# An antibody Fv against a bacterial helix-turn-helix protein

The surface that the starting antibody covered on this bacterial helix-turn-helix protein had two parts. The light chain lay against the N-terminal helix and the loop after it. The heavy chain covered the end of a later helix, an acidic turn, and the strands leading to the C-terminus. Every structure and binding effect described here was computed, and none was measured.

Target sequence: MGYFEKIYRSDLSHRARAVYMYLKDRADSSGSCWPGINTIAVELGLSRSTVKRALAELCREELIAKLPRQRSNGGCTSNLYRLL

Starting Fv: VH: QVQLQQSDAELVKPGASVKISCKASGYEFTFYSMHWVKQKPEQGLEWIGYIRLYYDEIKYNEKFKGKATLTADKSSSTAYMQLNSLTSEDSAVYFCKMSKHGYWGQGTTLTVSS VL: DIVMTQSQKFMSTSLGNRVSVTCKASQNINLRLAWFQQKPGQSPKTLIYSADLRYSGVPDRFTGSGSGTDFTLTINNVQSEDLAEYFCQQTKNEPYTFGGGTKLEIK

The predicted pose of the binder on its target:
């Protein structure tokens, strides 16, 4: 199967495809990454709301899983994303 | 290997309830939806609903609301479907299925007889 | 509800032939169509998803095509083990409805 075949043969929005490719590029050997919403938005040239909607679409399509993370200092942190 | 192992066939009386299990292995159970499908020989296949634990999401085909209840247990990687107020129309083979496109369980035959 | 129609309930063919099973949706489902194979006495197995993507372990003689409302499963070089019933299912809108099935007989 091609590296992005799941994406190229889908009817995902352009924004969801871009976010998926970004996450896959950032994923470690376990398929996990944790970029912040603002970081994704800046690096892809998208609004934060567009990134959130793209992530939600990817979760609904069972292409990623979004897992909450907590810092030991109690501060807000980015989610962990797992490529499925 | 992905495997879905369903509970054994059931023979029950009208009015009873039954709980069918589907034990999953070989994948991250909570990240994928578990779907349930009813098969009758002359009526084909009907989608009952799904449960997806990660999002606390349960969806039902309106036809099966009140008839079916979907639950799951993360610690045992097992999905359950309870069927209530059984009638002869509930006699069928019931399948669990991983996600929209995934693997199918072997099926559980339910016979409701008077 | 989206109605899925498989117009041929039965089809007959010979070993080595090419056969096409059709499925029609009552409204546009984009690429949200899957094909399943169910051999006698067995549970269904996923063949094709997203209209044309083969599931893991499916021989390349099975191909899917179509989009929108008209979809086809093509079986090239039909083998004896292809004796089965073939179902389509749409996954665009809940409830995720199935076609009525097409039984393939091999002479």
């Amino acid at each position: 199967m091609g590296y992005f075949e799941k994406i190229y043969r889908s009817d995902l929005s352009h924004r969801a495809r871009a976010v998926y490719m970004y996450l896959k590029d950032r994923a470690d050997s376990s398929g996990s990454c944790w970029p912040g919403i603002n970081t994704i938005a800046v690096e892809l040239g998208l609004s934060r709301s567009t990134v959130k909607r793209a992530l939600a679409e990817l979760c609904r399509e069972e292409l990623i899983a979004k897992l909450p993370r907590q810092r030991s200092n109690g501060g807000c942190t980015s989610n962990l994303y797992r490529l499925l | 290997q992905v495997q879905l192992q369903q509970s054994d066939a059931e023979l029950v009386k009208p009015g009873a309830s039954v709980k069918i299990s589907c034990k999953a292995s070989g994948y991250e159970f909570t990240f994928y939806s578990m779907h349930w499908v009813k098969q009758k020989p002359e009526q084909g296949l009907e989608w009952i609903g799904y449960i997806r634990l990660y999002y606390d999401e349960i969806k039902y085909n309106e036809k099966f609301k009140g008839k079916a209840t979907l639950t799951a247990d993360k610690s045992s990687s097992t999905a359950y479907m309870q069927l209530n107020s059984l009638t002869s129309e509930d006699s069928a083979v019931y399948f669990c299925k991983m996600s929209k496109h995934g693997y199918w369980g072997q099926g559980t035959t339910l016979t409701v007889s008077s | 509800d989206i109605v899925m129609t498989q117009s041929q309930k039965f089809m007959s063919t010979s070993l080595g032939n090419r056969v096409s099973v059709t499925c029609k949706a009552s409204q546009n489902i984009n690429l949200r169509l899957a094909w399943f194979q169910q051999k006698p006495g067995q549970s269904p197995k996923t063949l094709i998803y997203s209209a044309d993507l083969r599931y893991s372990g499916v021989p390349d003689r099975f191909t899917g095509s179509g989009s929108g409302t008209d979809f086809t499963l093509t079986i090239n070089n039909v083998q004896s083990e292809d004796l089965a019933e073939y179902f389509c299912q749409q996954t665009k809108n809940e409830p995720y409805t199935f076609g009525g099935g097409t039984k393939l007989e091999i002479k």

Residues are numbered sequentially along each chain, without an antibody numbering scheme. A script chose the mutations, and each variant was built from and compared with the incumbent, the best design up to that point.

## The light chain at target Arg9 and Asp11

The first variant put arginine in place of light-chain Asn30 in CDR-L1 and serine in place of light-chain Asp52 in CDR-L2, and it ranked far higher than the starting design. Asn30 had hydrogen-bonded to target Asp11, whereas arginine formed a salt bridge with it. Serine gave up the salt bridge between Asp52 and target Arg9, and heavy-chain Ser99 gained a hydrogen bond to target Glu62. Pairing a positive charge with Asp11 was a plausible source of the gain, though neither mutation was tested alone. Both were carried forward.

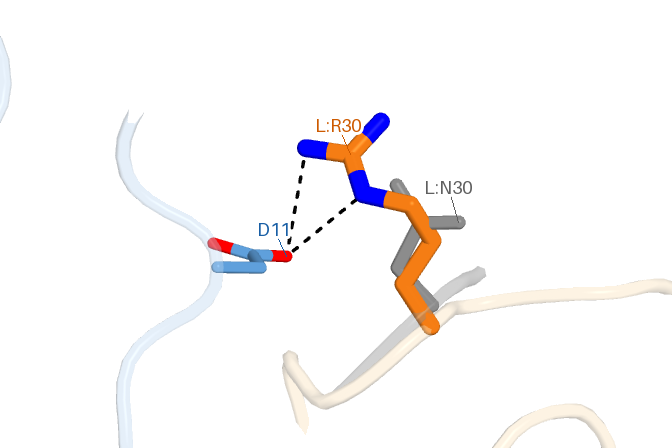
Arginine in place of light-chain Asn30 beside target Asp11, with the old side chain gray, the new one orange and the target's residues blue. In every panel, a dashed line is a polar contact in that particular model; the discussion ignores those that don't recur across predictions.

## The heavy chain from target Cys59 to Glu62

Histidine in place of heavy-chain Tyr32 (CDR-H1), tyrosine in place of heavy-chain Arg52 (CDR-H2) and threonine in place of light-chain Tyr49 (framework) were together predicted to impair binding. Histidine kept the contact with target Leu84 and added a hydrogen bond to Glu62. Tyr52 still lay against Glu62 but lacked arginine's bond to the target Cys59 backbone, and Thr49 lost a faint contact with target Met1 and Lys6. Elsewhere, heavy-chain Tyr50 gained a bond to target Arg60, while heavy-chain Ser99 let go of Glu62 and light-chain Leu31 of target Ser10. These mixed changes pointed to no single cause.

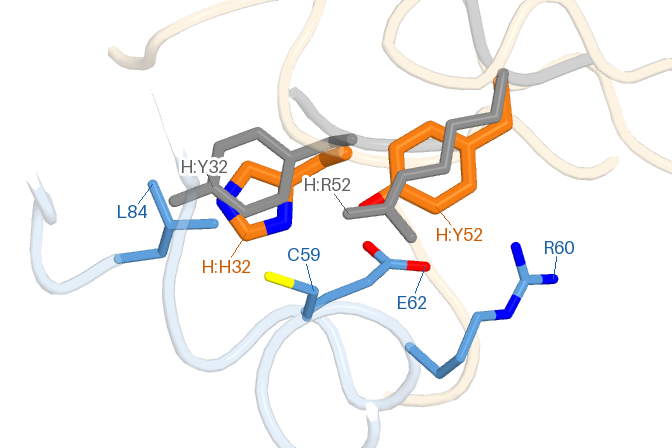
Tyrosine in place of heavy-chain Arg52 and histidine in place of heavy-chain Tyr32, with target Cys59, Arg60, Glu62 and Leu84.

With arginine in place of heavy-chain Tyr55 in CDR-H2, predicted affinity decreased. The tyrosine had only brushed target Ala56, Cys59 and Arg60, and arginine brushed just Arg60, a residue of like charge. Its neighbours shifted too: heavy-chain Tyr54 traded its bond to the target Lys66 backbone for one to the Cys59 backbone, which heavy-chain Arg52 lost. Extra positive charge probably unsettled the loop.

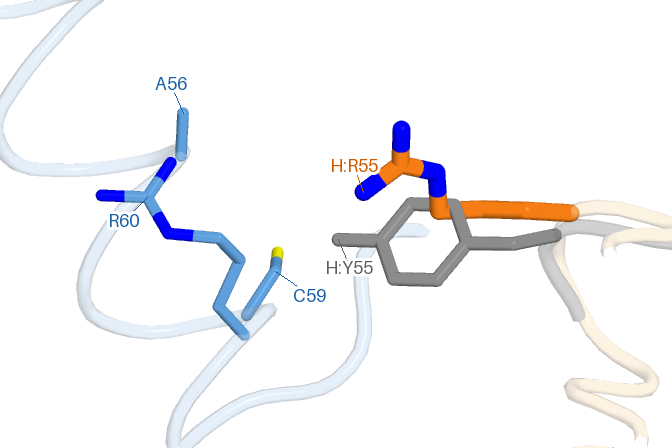
Arginine in place of heavy-chain Tyr55, with target Ala56, Cys59 and Arg60.

Proline in place of heavy-chain Ser33 in CDR-H1 ranked lower. Serine had hydrogen-bonded to target Glu62 through both its backbone and its side chain. Proline, with neither an amide hydrogen nor a hydroxyl, could only rest against the glutamate, which probably left that charge short of partners. Heavy-chain Phe31 also lost contact with target Leu84, and heavy-chain Arg52 with Glu62.

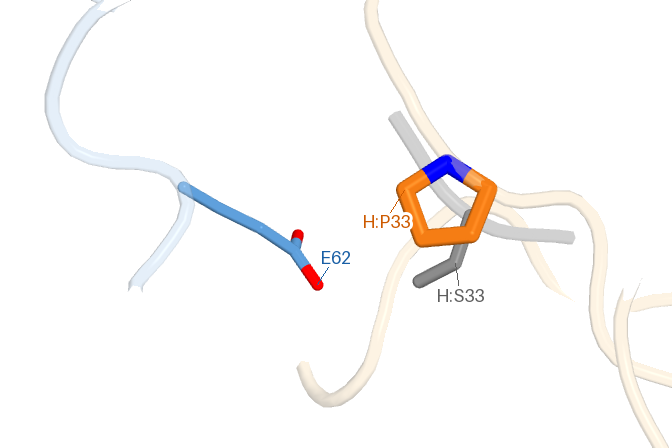
Proline in place of heavy-chain Ser33, beside target Glu62.

Tryptophan in place of heavy-chain Arg52 was predicted to improve binding. Arginine had bonded to the target Cys59 backbone and leaned on Glu62, while the indole lay against both Arg60 and Glu62. A broad ring covering the aliphatic parts of these side chains, with no charge to repel Arg60, seemed to be worth more than the lost bond. The smaller tyrosine tried earlier had reached only Glu62. Trp52 joined the incumbent.

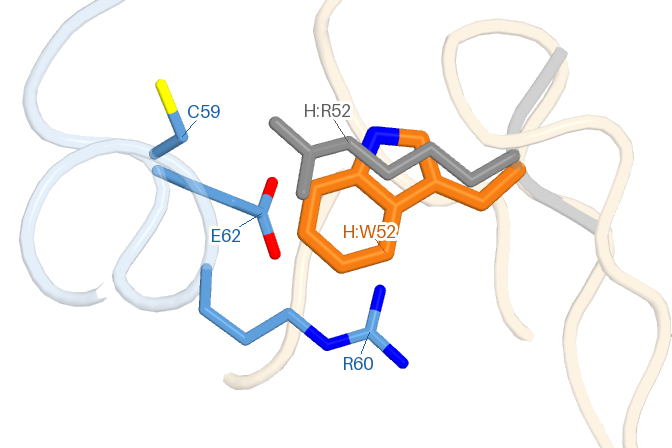
Tryptophan in place of heavy-chain Arg52, with target Cys59, Arg60 and Glu62.

## The target's N-terminal stretch and its acidic side chains

A variant with threonine in place of light-chain Tyr49 and arginine in place of light-chain Ser52 ranked far lower. Threonine again lost the marginal contact with target Met1 and Lys6, and arginine, like serine, only grazed target Arg9. Such small contact changes did not explain so large a drop. Repulsion from the basic N-terminal helix was possible, but so was a structural cost from shrinking the framework tyrosine.

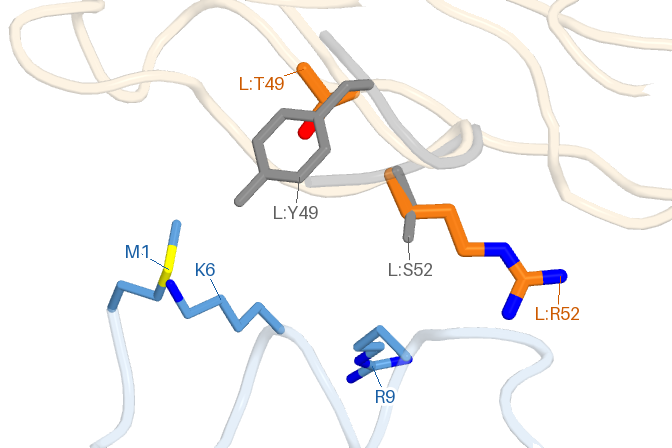
Arginine in place of light-chain Ser52 and threonine in place of light-chain Tyr49, with target Met1, Lys6 and Arg9.

Predicted affinity decreased sharply with glutamate in place of heavy-chain Tyr32, leucine in place of light-chain Arg30 and phenylalanine in place of light-chain Arg54 (CDR-L2). The complex could not be modelled reliably, so only the old contacts were informative. Tyr32 had touched target Leu84, Arg30 had paired with Asp11, and Arg54 had skimmed Met1. Removing the Asp11 salt bridge and bringing an acid near target Glu62 were both plausible liabilities.

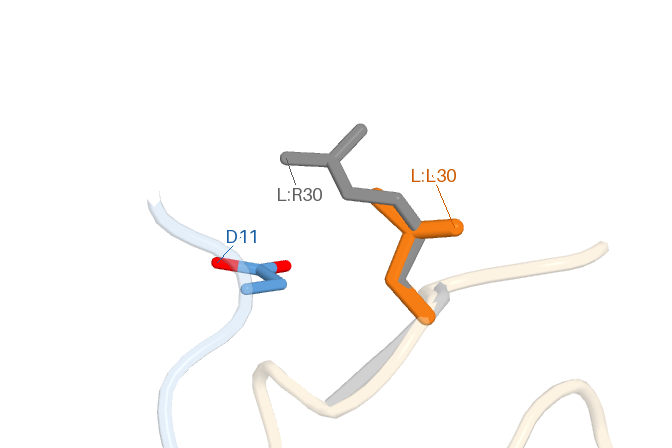
Leucine in place of light-chain Arg30, laid onto the incumbent's pose beside target Asp11.

Proline in place of heavy-chain Ser33 was tried again, now alongside Trp52, and was predicted to impair binding. As before, hydrogen bonding to target Glu62 gave way to simple contact. This time no losses appeared elsewhere, which strengthened the inference that the glutamate needed hydrogen-bond donors from this loop.

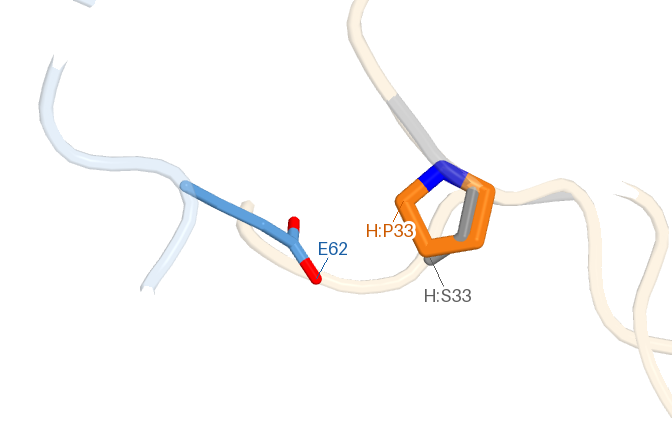
Proline in place of heavy-chain Ser33 in the Trp52 background, beside target Glu62.

Histidine in place of heavy-chain Lys100 (CDR-H3), combined with arginine in place of light-chain Leu31 (CDR-L1), ranked far lower. Both lysine and histidine stayed at the fringe of target Glu62. Leucine had fitted against target Ser10 and Asp11, whereas arginine kept Asp11, left Ser10 and bonded to the Arg9 backbone. The contacts did not account for the size of the loss, although a poorer fit on this loop or less positive charge near Glu62 might have contributed.

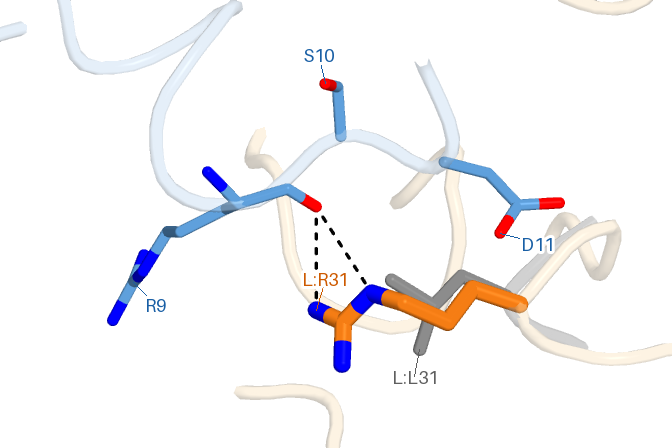
Arginine in place of light-chain Leu31, with target Arg9, Ser10 and Asp11.

Asparagine in place of light-chain Arg32 (CDR-L1) and tryptophan in place of light-chain Ser50 (CDR-L2) together decreased predicted affinity. Arg32 had formed salt bridges with target Asp11 and Glu61, while asparagine offered only a hydrogen bond to Asp11. Ser50 had hardly reached target Arg9, and tryptophan spread over Lys6, Ser10 and Leu63. Light-chain Leu31 lost Ser10, and heavy-chain Tyr32 gained contact with target Glu62. The added packing apparently did not make up for the lost charge pairing.

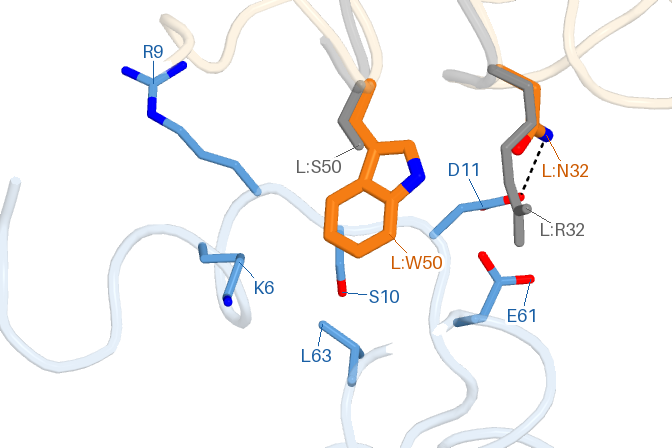
Tryptophan in place of light-chain Ser50 and asparagine in place of light-chain Arg32, with target Lys6, Arg9, Ser10, Asp11, Glu61 and Leu63.

## The aromatic and aliphatic contacts of both chains

Aspartate in place of heavy-chain Trp52, with phenylalanine in place of heavy-chain Tyr54, was predicted to impair binding severely. No dependable pose emerged. The mutations removed the ring covering target Arg60 and Glu62, along with the hydroxyl available to bond to the Lys66 backbone. They also put a short acid where it might repel Glu62, but these effects could not be separated.

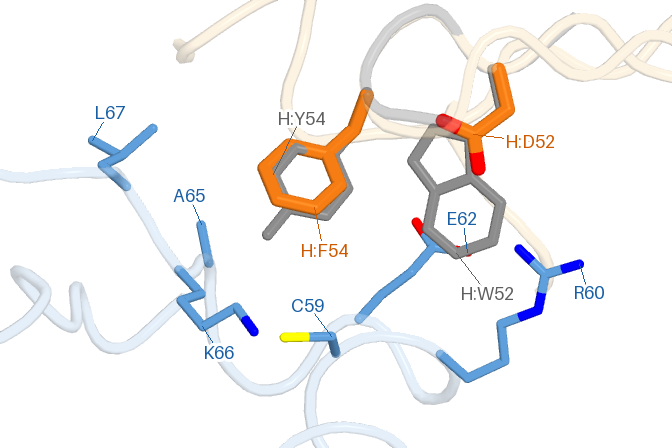
Phenylalanine in place of heavy-chain Tyr54 and aspartate in place of heavy-chain Trp52, laid onto the incumbent's pose with target Cys59, Arg60, Glu62, Ala65, Lys66 and Leu67.

The next variant carried isoleucine in place of heavy-chain Tyr32, lysine in place of heavy-chain Tyr55 and tyrosine in place of light-chain Leu53 (CDR-L2), and it ranked lower. Isoleucine preserved the contact with target Leu84, which heavy-chain Glu28 now also touched. Lysine lost the contact Tyr55 had with target Arg60, echoing the earlier arginine there. Leu53 had nestled among target Met1, Glu5, Lys6 and Arg9, but tyrosine met only Tyr8, and light-chain Leu31 lost Ser10. The larger ring may have suited that helix face poorly.

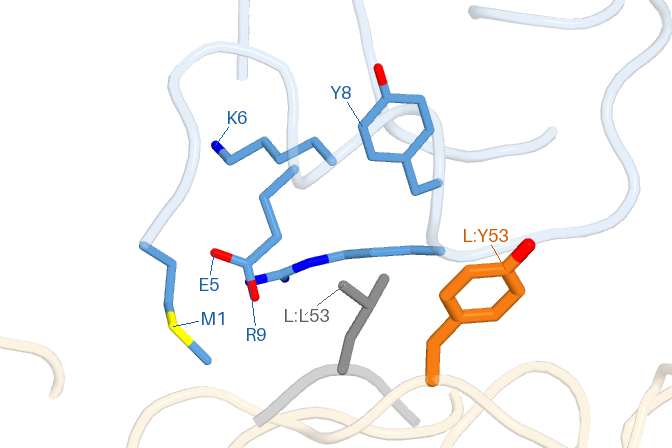
Tyrosine in place of light-chain Leu53, with target Met1, Glu5, Lys6, Tyr8 and Arg9.

Phenylalanine in place of heavy-chain Tyr32 left predicted affinity essentially unchanged. The ring still met target Leu84 and also touched Glu62, suggesting that the hydroxyl had contributed little. The incumbent kept its tyrosine.

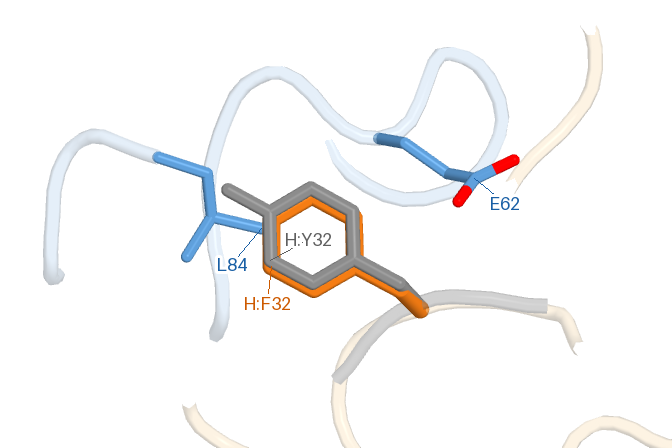
Phenylalanine in place of heavy-chain Tyr32, with target Glu62 and Leu84.

Isoleucine in place of heavy-chain Lys100, lysine in place of light-chain Arg30 and tryptophan in place of light-chain Leu53 brought a large decrease in predicted affinity. The variant's placement was too uncertain to yield contacts. It removed a positive charge near target Glu62, changed the partner of Asp11, and put a bulky ring where leucine had fitted the N-terminal helix. Any of these could have been responsible.

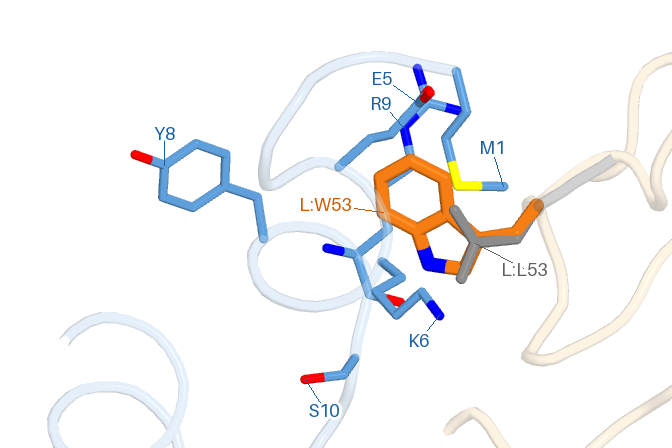
Tryptophan in place of light-chain Leu53, laid onto the incumbent's pose with target Met1, Glu5, Lys6, Tyr8, Arg9 and Ser10.

With arginine in place of heavy-chain Tyr50 (CDR-H2) and serine in place of light-chain Leu31, the design ranked far lower. Tyr50 had sat at the edge of target Arg60, and arginine brought a like charge close to it. Serine lost leucine's contact with target Ser10 and scarcely reached Asp11. Repulsion on one side and lost packing on the other probably both counted.

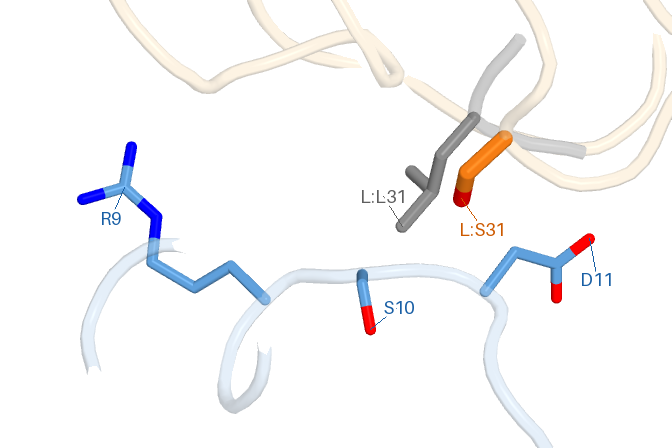
Serine in place of light-chain Leu31, with target Arg9, Ser10 and Asp11.

Three CDR-H1 mutations, leucine in place of heavy-chain Phe31, arginine in place of Tyr32 and proline in place of Ser33, were together predicted to improve binding. Leucine kept only target Ala65 from the Ala65, Leu67 and Leu84 patch that phenylalanine had covered. Proline again gave up serine's bonds to target Glu62. Arg32, however, retained the Leu84 contact while forming a salt bridge with Glu62 and a hydrogen bond to its backbone. It may have supplied the donors missing when proline came alone, although no variant isolated its effect. All three mutations were kept.

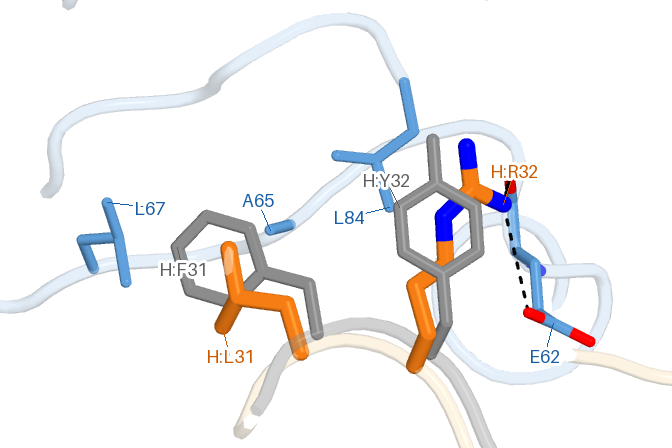
Leucine in place of heavy-chain Phe31 and arginine in place of heavy-chain Tyr32, with target Glu62, Ala65, Leu67 and Leu84.

## The interface as a whole

That variant was the best overall. It ranked far higher than the start, and its interface was modelled with confidence. It carried the new heavy-chain Leu31, Arg32, Pro33 and Trp52, and light-chain Arg30 and Ser52.

Final Fv: VH: QVQLQQSDAELVKPGASVKISCKASGYEFTLRPMHWVKQKPEQGLEWIGYIWLYYDEIKYNEKFKGKATLTADKSSSTAYMQLNSLTSEDSAVYFCKMSKHGYWGQGTTLTVSS VL: DIVMTQSQKFMSTSLGNRVSVTCKASQNIRLRLAWFQQKPGQSPKTLIYSASLRYSGVPDRFTGSGSGTDFTLTINNVQSEDLAEYFCQQTKNEPYTFGGGTKLEIK

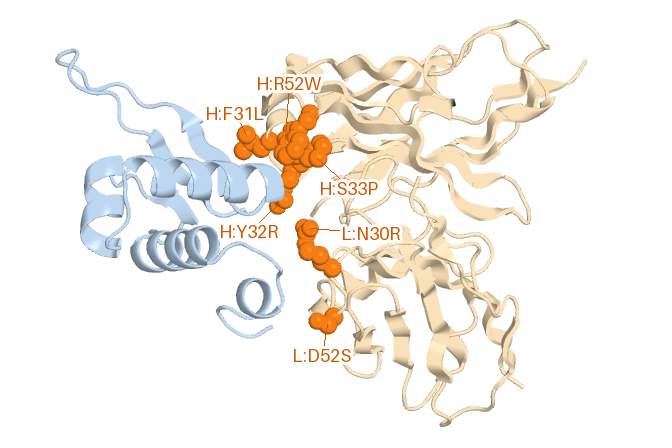
The whole final complex, with the target pale blue, the binder pale orange and the side chains that differ from the start as orange spheres.

On the heavy-chain side, the predictions favored surrounding target Glu62 with donors, finally Arg32 and Ser99, and covering Arg60 and Glu62 with Trp52. Proline at heavy-chain position 33 was unfavorable alone and appeared in a gain only alongside Leu31 and Arg32. Heavy-chain Tyr55 rested on target Arg60, and Tyr54 bonded to the Lys66 backbone. Heavy-chain Glu28 and Glu57 paired with target Arg82 and Arg60 respectively, though neither was varied.

On the light-chain side, the predictions favored arginines at positions 30 and 32, facing target Asp11 and, for Arg32, Glu61 too. They favored leucines at 31 and 53 against the target's N-terminal loop and helix, and a small serine at 52, which hydrogen-bonded to target Arg9 in the final model.

The changes to avoid, mostly inferred from combined mutations, were basic side chains facing target Arg60 or Arg9, acids near Glu62, large rings at light-chain position 53, and any loss of donors to Glu62 without a replacement.